Minibinder design review: RsbRD N-terminal domain protein

The target is the RsbT co-antagonist protein RsbRD N-terminal domain-containing protein from an Alphaproteobacteria bacterium.

Target sequence: MSKKEKYGYRETFPRFYRADFELQQKVGTGALDADSVAKAQQYLDSVSVDVAPQIREMLTAMQTAMAEARKLSYDREEFLPAISKPLMDIKSISGMFHEMMVCRVAAFVLTFIEDVRKLDIDVLDILDAFVRVARTLLDMKIRDETNEHGQSFLAEIRAACKRYYDKQAAAKGG

Starting binder: MRRAPRTEEEREAIRALLERFAEYFKKDREELQEKLKRIEESGGAGSSRYPFIRRRLDHLQDLFRNFMAVVALLL

Here is the predicted structure of the unmutated complex.
Amino acid sequence: MSKKEKYGYRETFPRFYRADFELQQKVGTGALDADSVAKAQQYLDSVSVDVAPQIREMLTAMQTAMAEARKLSYDREEFLPAISKPLMDIKSISGMFHEMMVCRVAAFVLTFIEDVRKLDIDVLDILDAFVRVARTLLDMKIRDETNEHGQSFLAEIRAACKRYYDKQAAAKGG
Amino acid sequence: MRRAPRTEEEREAIRALLERFAEYFKKDREELQEKLKRIEESGGAGSSRYPFIRRRLDHLQDLFRNFMAVVALLL
């Protein structure tokens, strides 16, 4: 549904059947064999299931919402949902398709947003940093969450969030 | 143009992927449900965090439903 009008009248989601959910339930109750999971991942990699283009579209949607917030009043109730939806998409899609470094950074930023009470310029700057980091991770093909460069990017985001919290605490104390 | 039939190896790989997707969604759903439960038990259901985490949970369920249905069609 979300992509139908963007690509004309082309259908993006086929209709679903009840039998599909019965298969889904059966699959989800079994224990996963690590070797079988690794083999399935290798097979999907060989058929080129690459979600980077979709994640880049979601990053662009996020940037668009942030640009609107900068132009207009920073009404949290109006703009935060529009920013957070593409971010939620990124976290979920990346985790499902093994873009694990992006997934970890997105998860951290989502947790940061949970605690934000006001959508100000500092929060938008942190979200801009996330978008740049996520694009860089995709461009460098950093998928593994243990990658040292990926971890360094995450540390930069964490440091920016800490500076934000320290600034908020100082304002309350002063 | 005629689509090539799937091999049994390909079908087994897709089934294993479905198990991985289900495991991922179950774990993430449980984490969000636990967050909501803790907020409810603390009396904080009126905070701005609660509807945001609820929205994350709803989003996750819709995404899971759509992906599992699409992947099932690939079998």
């Amino acid at each position: 549904m979300s992509k139908k009008e963007k690509y004309g009248y082309r259908e993006t989601f086929p209709r679903f059947y009840r039998a599909d959910f019965e298969l889904q339930q059966k699959v989800g109750t079994g224990a996963l064999d690590a070797d079988s999971v690794a083999k399935a991942q290798q097979y999907l990699d060989s058929v080129s299931v690459d979600v980077a283009p979709q994640i880049r579209e979601m990053l662009t949607a996020m940037q668009t919402a942030m640009a609107e917030a900068r132009k207009l009043s920073y009404d949290r109730e109006e703009f935060l949902p529009a920013i957070s939806k593409p971010l939620m998409d990124i976290k979920s899609i990346s985790g499902m398709f093994h873009e694990m470094m992006v997934c970890r950074v997105a998860a951290f930023v989502l947790t940061f947003i949970e605690d934000v009470r006001k959508l100000d310029i500092d929060v938008l700057d942190i979200l801009d940093a996330f978008v740049r980091v996520a694009r860089t991770l995709l461009d460098m093909k950093i998928r593994d969450e243990t990658n040292e460069h990926g971890q360094s990017f995450l540390a930069e985001i964490r440091a920016a969030c800490k500076r934000y919290y320290d600034k908020q605490a100082a304002a309350k104390g002063g | 143009m005629r689509r090539a039939p799937r091999t049994e190896e390909e079908r087994e790989a897709i089934r294993a992927l479905l198990e991985r997707f289900a495991e991922y969604f179950k774990k993430d759903r449980e984490e969000l449900q636990e967050k909501l439960k803790r907020i409810e038990e603390s009396g904080g259901a009126g905070s701005s965090r609660y509807p945001f985490i609820r929205r994350r949970l709803d989003h996750l369920q819709d995404l899971f439903r759509n992906f599992m249905a699409v992947v099932a069609l690939l079998l």

The structures and binding effects described here, however plausible, are computed and not measured.

Round 1. F52I changes a phenylalanine in the binder's second helix that rests against target S84, L110, I113 and E114. The F52I variant is a drop, predicted to bind far worse, and the starting binder remains the working design. The complex can no longer be modelled with confidence. Isoleucine is also hydrophobic, but it is shorter and branches near the backbone, so it probably cannot fill the space that the flat ring covers.

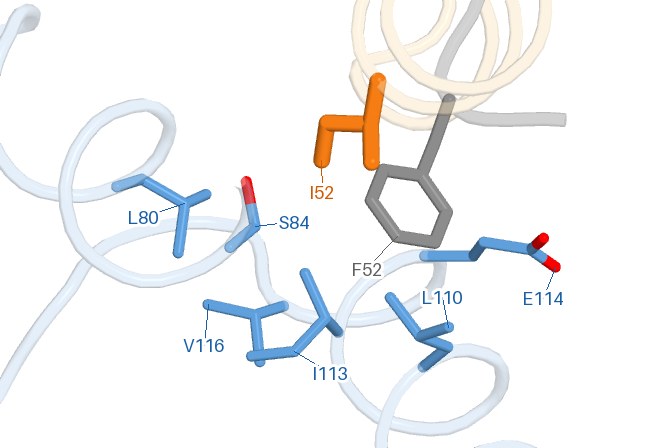
F52I beside target S84, L110, I113 and E114, with the old side chain in gray, the new one in orange and target residues in blue. The close-ups each come from a single predicted structure, whose polar contacts are dashed; a bond that most other predictions lack is treated as absent in the text.

Round 2. R56H, one helical turn further on, replaces an arginine that lies against target M88 and L110 and forms a salt bridge with target E114. If the binder is given R56H, it is predicted to bind better, so this becomes the working design. The histidine keeps both hydrophobic contacts and gives up the salt bridge. As the binder resettles, its F52 reaches target L80 and M88, and its K35 leans against target E114. A compact ring may let the helix seat more closely, which seems to be worth more than the lost charge pair.

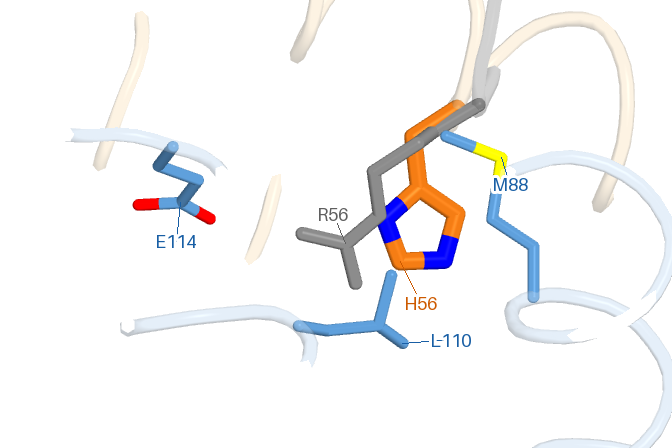
R56H with target M88, L110 and E114.

Round 3. H56N/M68F alters the histidine against target M88 and L110, along with a second-helix methionine that only grazes target L23. Our model estimates that the pair greatly diminishes binding, and neither mutation is kept. No reliable bound structure emerges. Asparagine may be too small and polar for the hydrophobic patch, or the phenylalanine may crowd its surroundings, and this round cannot separate the two.

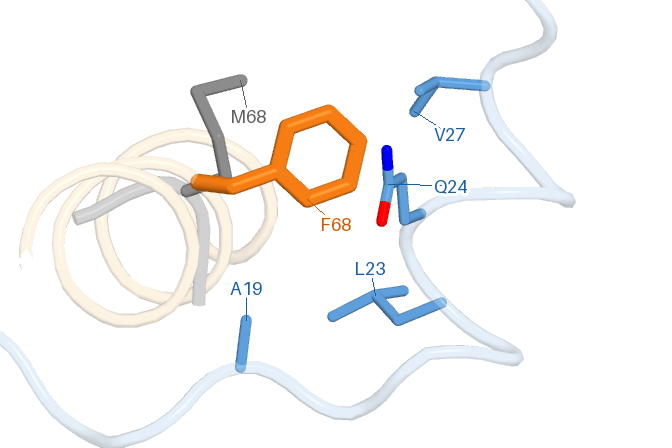
M68F near target A19, L23, Q24 and V27.

Round 4. S48F/Q61L changes two second-helix residues: S48 just brushes target R76, and Q61 makes no lasting contact. In this binder, the pair is predicted to leave binding about the same, so the working design stands. F48 spreads over target R76, D115, V116 and R117, while L61 stays clear of the target. The binder moves and its R49 loses a salt bridge to target E114, which may offset the added surface.

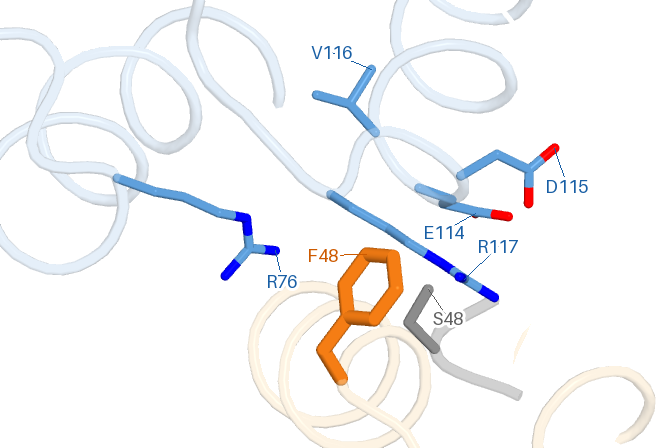
S48F with target R76, D115, V116 and R117.

Round 5. A13G/S48F/F67L combines the same mutation at 48 with two others. A13, in the first helix, touches target K39, and F67, in the second, sits among target F13, I93, M96 and F97. The computed verdict on A13G/S48F/F67L is probably a better binder, and all three are carried forward. F48 covers target D115, V116 and R117, G13 only skims target L44, and L67 is left touching target M96. The smaller side chains may let the binder settle into a position where F48 helps. Since S48F brought no net gain in round 4, it cannot simply be given the credit.

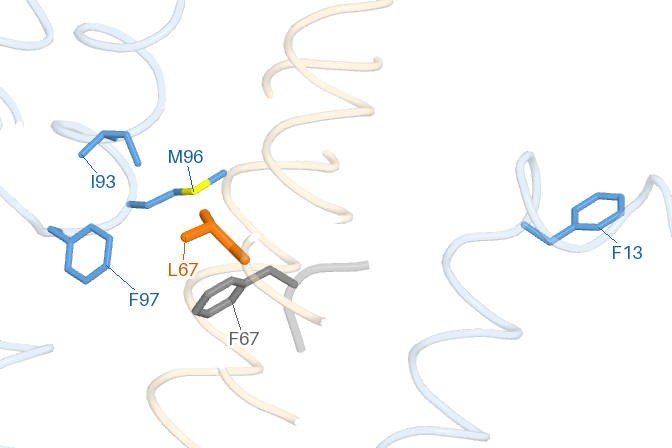
F67L with target F13, I93, M96 and F97.

Round 6. K26E reverses the charge of a first-helix lysine that has no regular partner on the target. The K26E variant shows no predicted gain or loss and is set aside. The binder shifts, and the glutamate makes only a glancing contact with target F13. This position is probably too peripheral for its charge to matter much.

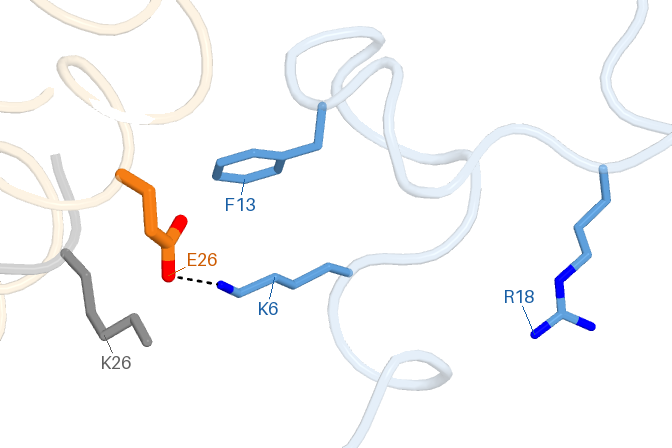
K26E near target K6, F13 and R18.

Round 7. R29Y/V71F puts an aromatic residue in each helix, at positions that do not engage the target. Given these mutations, the binder is predicted to bind worse, and the working design is unchanged. Neither ring finds a lasting partner, although the binder moves and its M68 meets target D20. The contacts do not explain the loss.

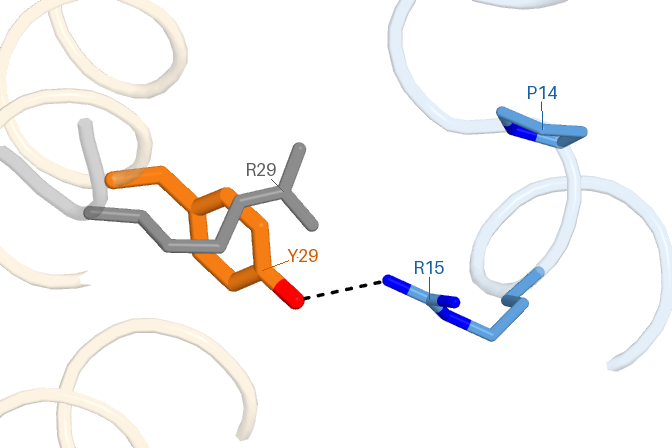
R29Y near target P14 and R15.

Round 8. A4G/I53K changes A4, in a loop clear of the target, and I53, which lies against target E114 from the second helix. Our model puts binding far lower, and both mutations are discarded. G4 remains out of contact, and K53 forms a salt bridge with target E114, but the binder's K35 loses its own bridge to that residue. In the altered pose, binder F48 trades target D115 for L80 and E114, binder F52 leaves target L80, and binder F25 meets target M96. The new lysine may merely compete for a glutamate that is already paired, though an effect of the glycine cannot be excluded.

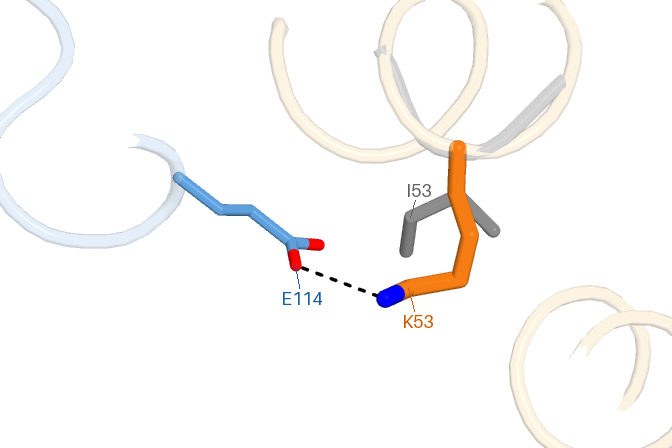
I53K and target E114, with the old binder laid onto the new pose.

Round 9. R20Q/H59T changes one interface residue in each helix. R20 hydrogen-bonds to target H98 and the backbone of target M96, and H59 rests on target K85 and M88. In this binder, the pair is predicted to boost binding, and both join the working design. Q20 keeps both hydrogen bonds and also nestles against H98, while T59 adds target D89 to the earlier contacts. Binder Y24 gains hydrogen bonds to the side chain and backbone of target K91, plus a contact with target C103. Shorter side chains may allow a closer fit, with less positive charge facing the target, but neither mutation is tested alone.

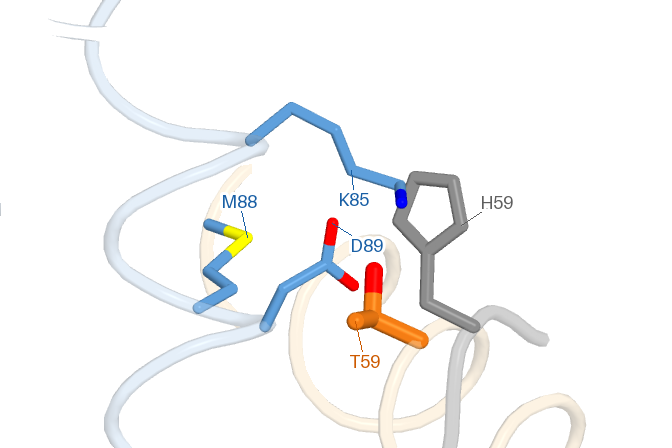
H59T with target K85, M88 and D89.

Round 10. F48E/H56R replaces the phenylalanine now resting on target R117 and restores arginine in place of the histidine touching target M88 and K91. The computed reading for F48E/H56R is probably a much worse binder, and it goes no further. The prediction gives no trustworthy arrangement of the two chains. A cost from arginine would agree with round 2, while E48 removes a ring and brings negative charge near target D115. Either or both could be responsible.

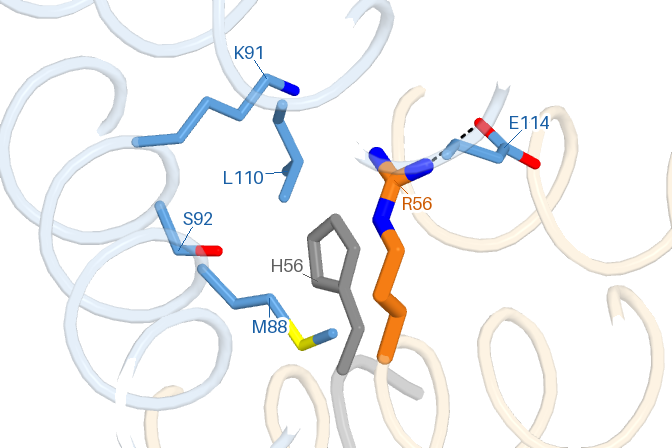
H56R with target M88, K91, S92, L110 and E114.

Round 11. R55Y/L75R changes R55, a second-helix residue that touches target P81 and M88 and hydrogen-bonds to the P81 backbone, and the terminal L75, which touches target D20. This variant is a drop, with far weaker predicted binding. Y55 lies against target P81, K85 and M88 without the hydrogen bond, and R75 loses hold of the target despite the nearby aspartate. Elsewhere, binder Q20 loses its bond to target H98, F25 leaves target M96, and T59 leaves target D89. The losses span both helices, suggesting that the whole binder sits less well.

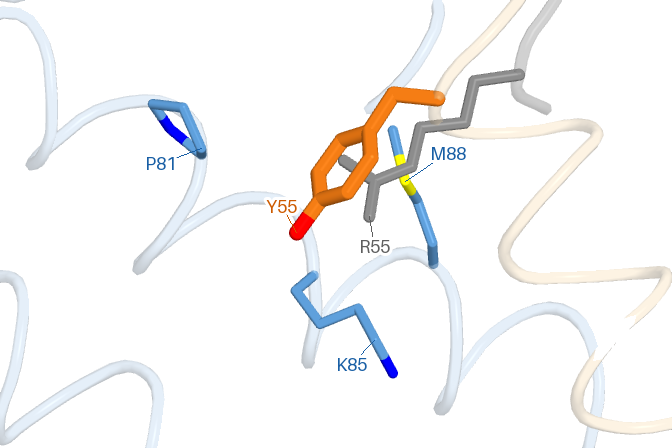
R55Y with target P81, K85 and M88.

Round 12. K35N/L75I replaces the first-helix lysine that touches and forms a salt bridge with target E114, along with the leucine on target D20. With these mutations, the binder is expected to bind far worse, so the working design stays. The binder shifts, and neither new residue keeps a contact. Asparagine lacks both the reach and the charge of lysine, and the K35 bridge was also lost in round 8. However, the L75 contact was also lost in round 11, so both mutations remain suspects.

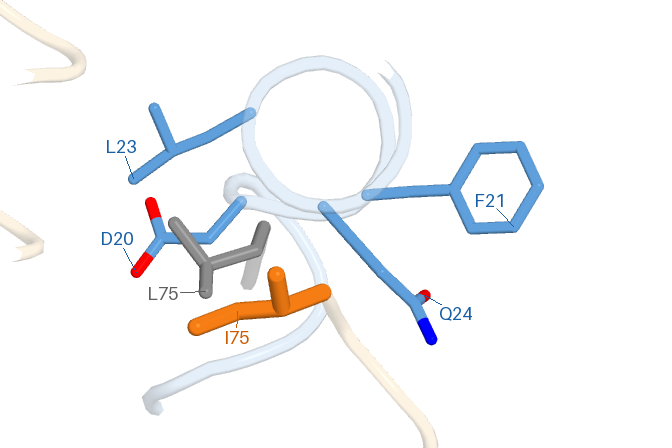
L75I near target D20, F21, L23 and Q24, with the old binder laid onto the new pose.

Round 13. F21I/L63N changes two hydrophobic residues: F21, in the first helix, touches target M96 and F97, and L63, in the second, touches target S92, I93 and M96. Our model estimates that the pair boosts binding, and it becomes the working design. I21 keeps M96, while N63 hydrogen-bonds to target D89 and S92. Binder K35 gains a hydrogen bond to target T111 and binder H56 regains target L110, though Y24 loses its bond to the side chain of target K91. The amide suits its polar neighbours, but reduced bulk at 21 could matter as much.

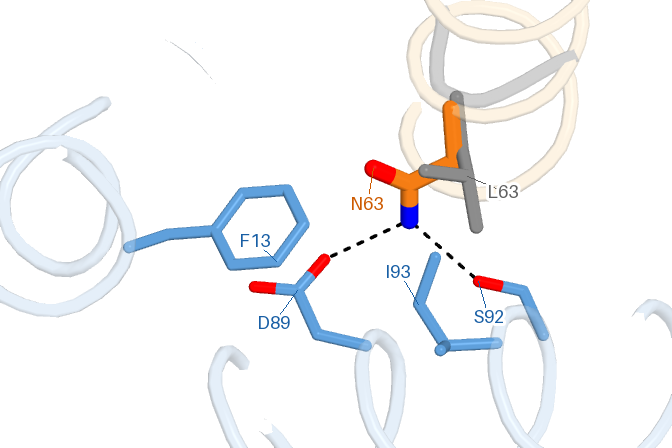
L63N with target F13, D89, S92 and I93, the old binder laid onto the new pose.

Round 14. E9A/F64H changes E9, a first-helix residue away from the interface, and F64, which meets target M96 from the second helix. In this binder, the pair is not expected to alter binding appreciably, and it is not adopted. A9 stays out of contact and H64 still touches M96, so a more polar ring seems tolerable. Binder F48 trades target D115 for L80, and binder K35 loses its hydrogen bond to target T111 and its close fit against target E114, though not the salt bridge.

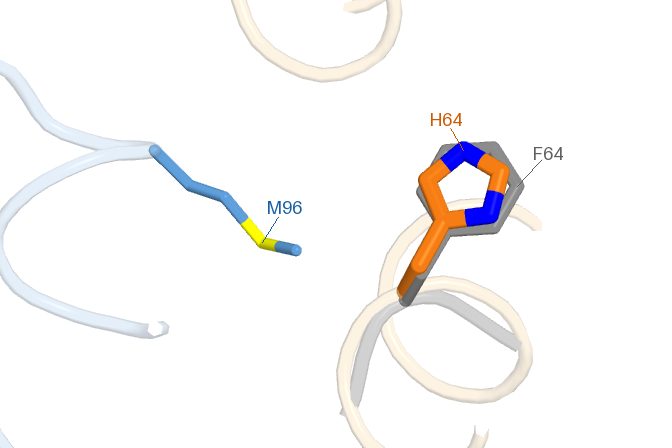
F64H and target M96, with the old binder laid onto the new pose.

Round 15. N63V/V70I replaces the asparagine bonded to target D89 and S92 and a second-helix valine that grazes target Y43. N63V/V70I is predicted to be a roughly neutral change, and the working design is retained. V63 touches target S92, I93 and M96, as leucine did, and I70 makes no lasting contact. Binder E10 meets target Y43, while binder Y24, K35 and H56 lose target S92, T111 and L110, respectively. Hydrophobic contact appears able to stand in for the hydrogen bonds at 63, so they may not be what drove round 13.

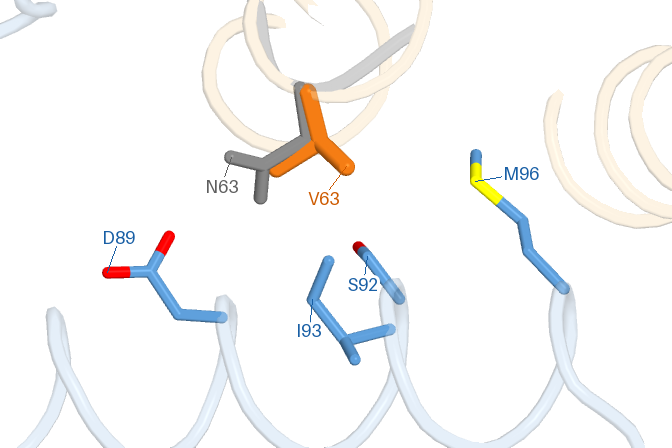
N63V with target D89, S92, I93 and M96, the old binder laid onto the new pose.

The best design overall comes from round 13 and carries A13G/R20Q/F21I/S48F/R56H/H59T/L63N/F67L. It is predicted to bind far better than the starting binder, with a confidently modelled interface.

Final binder: MRRAPRTEEEREGIRALLEQIAEYFKKDREELQEKLKRIEESGGAGSFRYPFIRRHLDTLQDNFRNLMAVVALLL

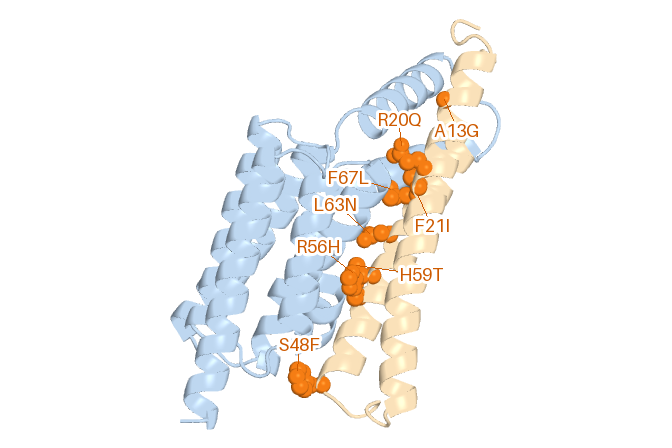
The final complex, with the target in pale blue, the binder in pale orange and side chains that differ from the start as orange spheres.

The predictions favor a binder that covers the target patch around L80, M88, L110 and I113 with phenylalanine at 52 and histidine at 56, the two choices supported by single mutations. Next to that patch, the favored design meets target E114 with binder K35, I53 and R49, and lays F48 over target D115, V116 and R117. Along the rest of the site, binder Q20 hydrogen-bonds to target H98 and the M96 backbone, Y24 and D28 engage target K91, and T59 rests on target K85 and M88. Around target S92, M96 and F97, moderate size appears to suit: isoleucine at 21, leucine at 67, and asparagine or valine at 63, although each was tested alongside other mutations.

The predictions argue most directly against isoleucine at 52 and arginine at 56. Paired mutations also counsel against shortening K35, adding a lysine at 53 beside target E114, replacing R55 or L75, or adding aromatic bulk where it finds no partner. A new salt bridge or a broader contact is favored only if the rest of the modelled interface holds together.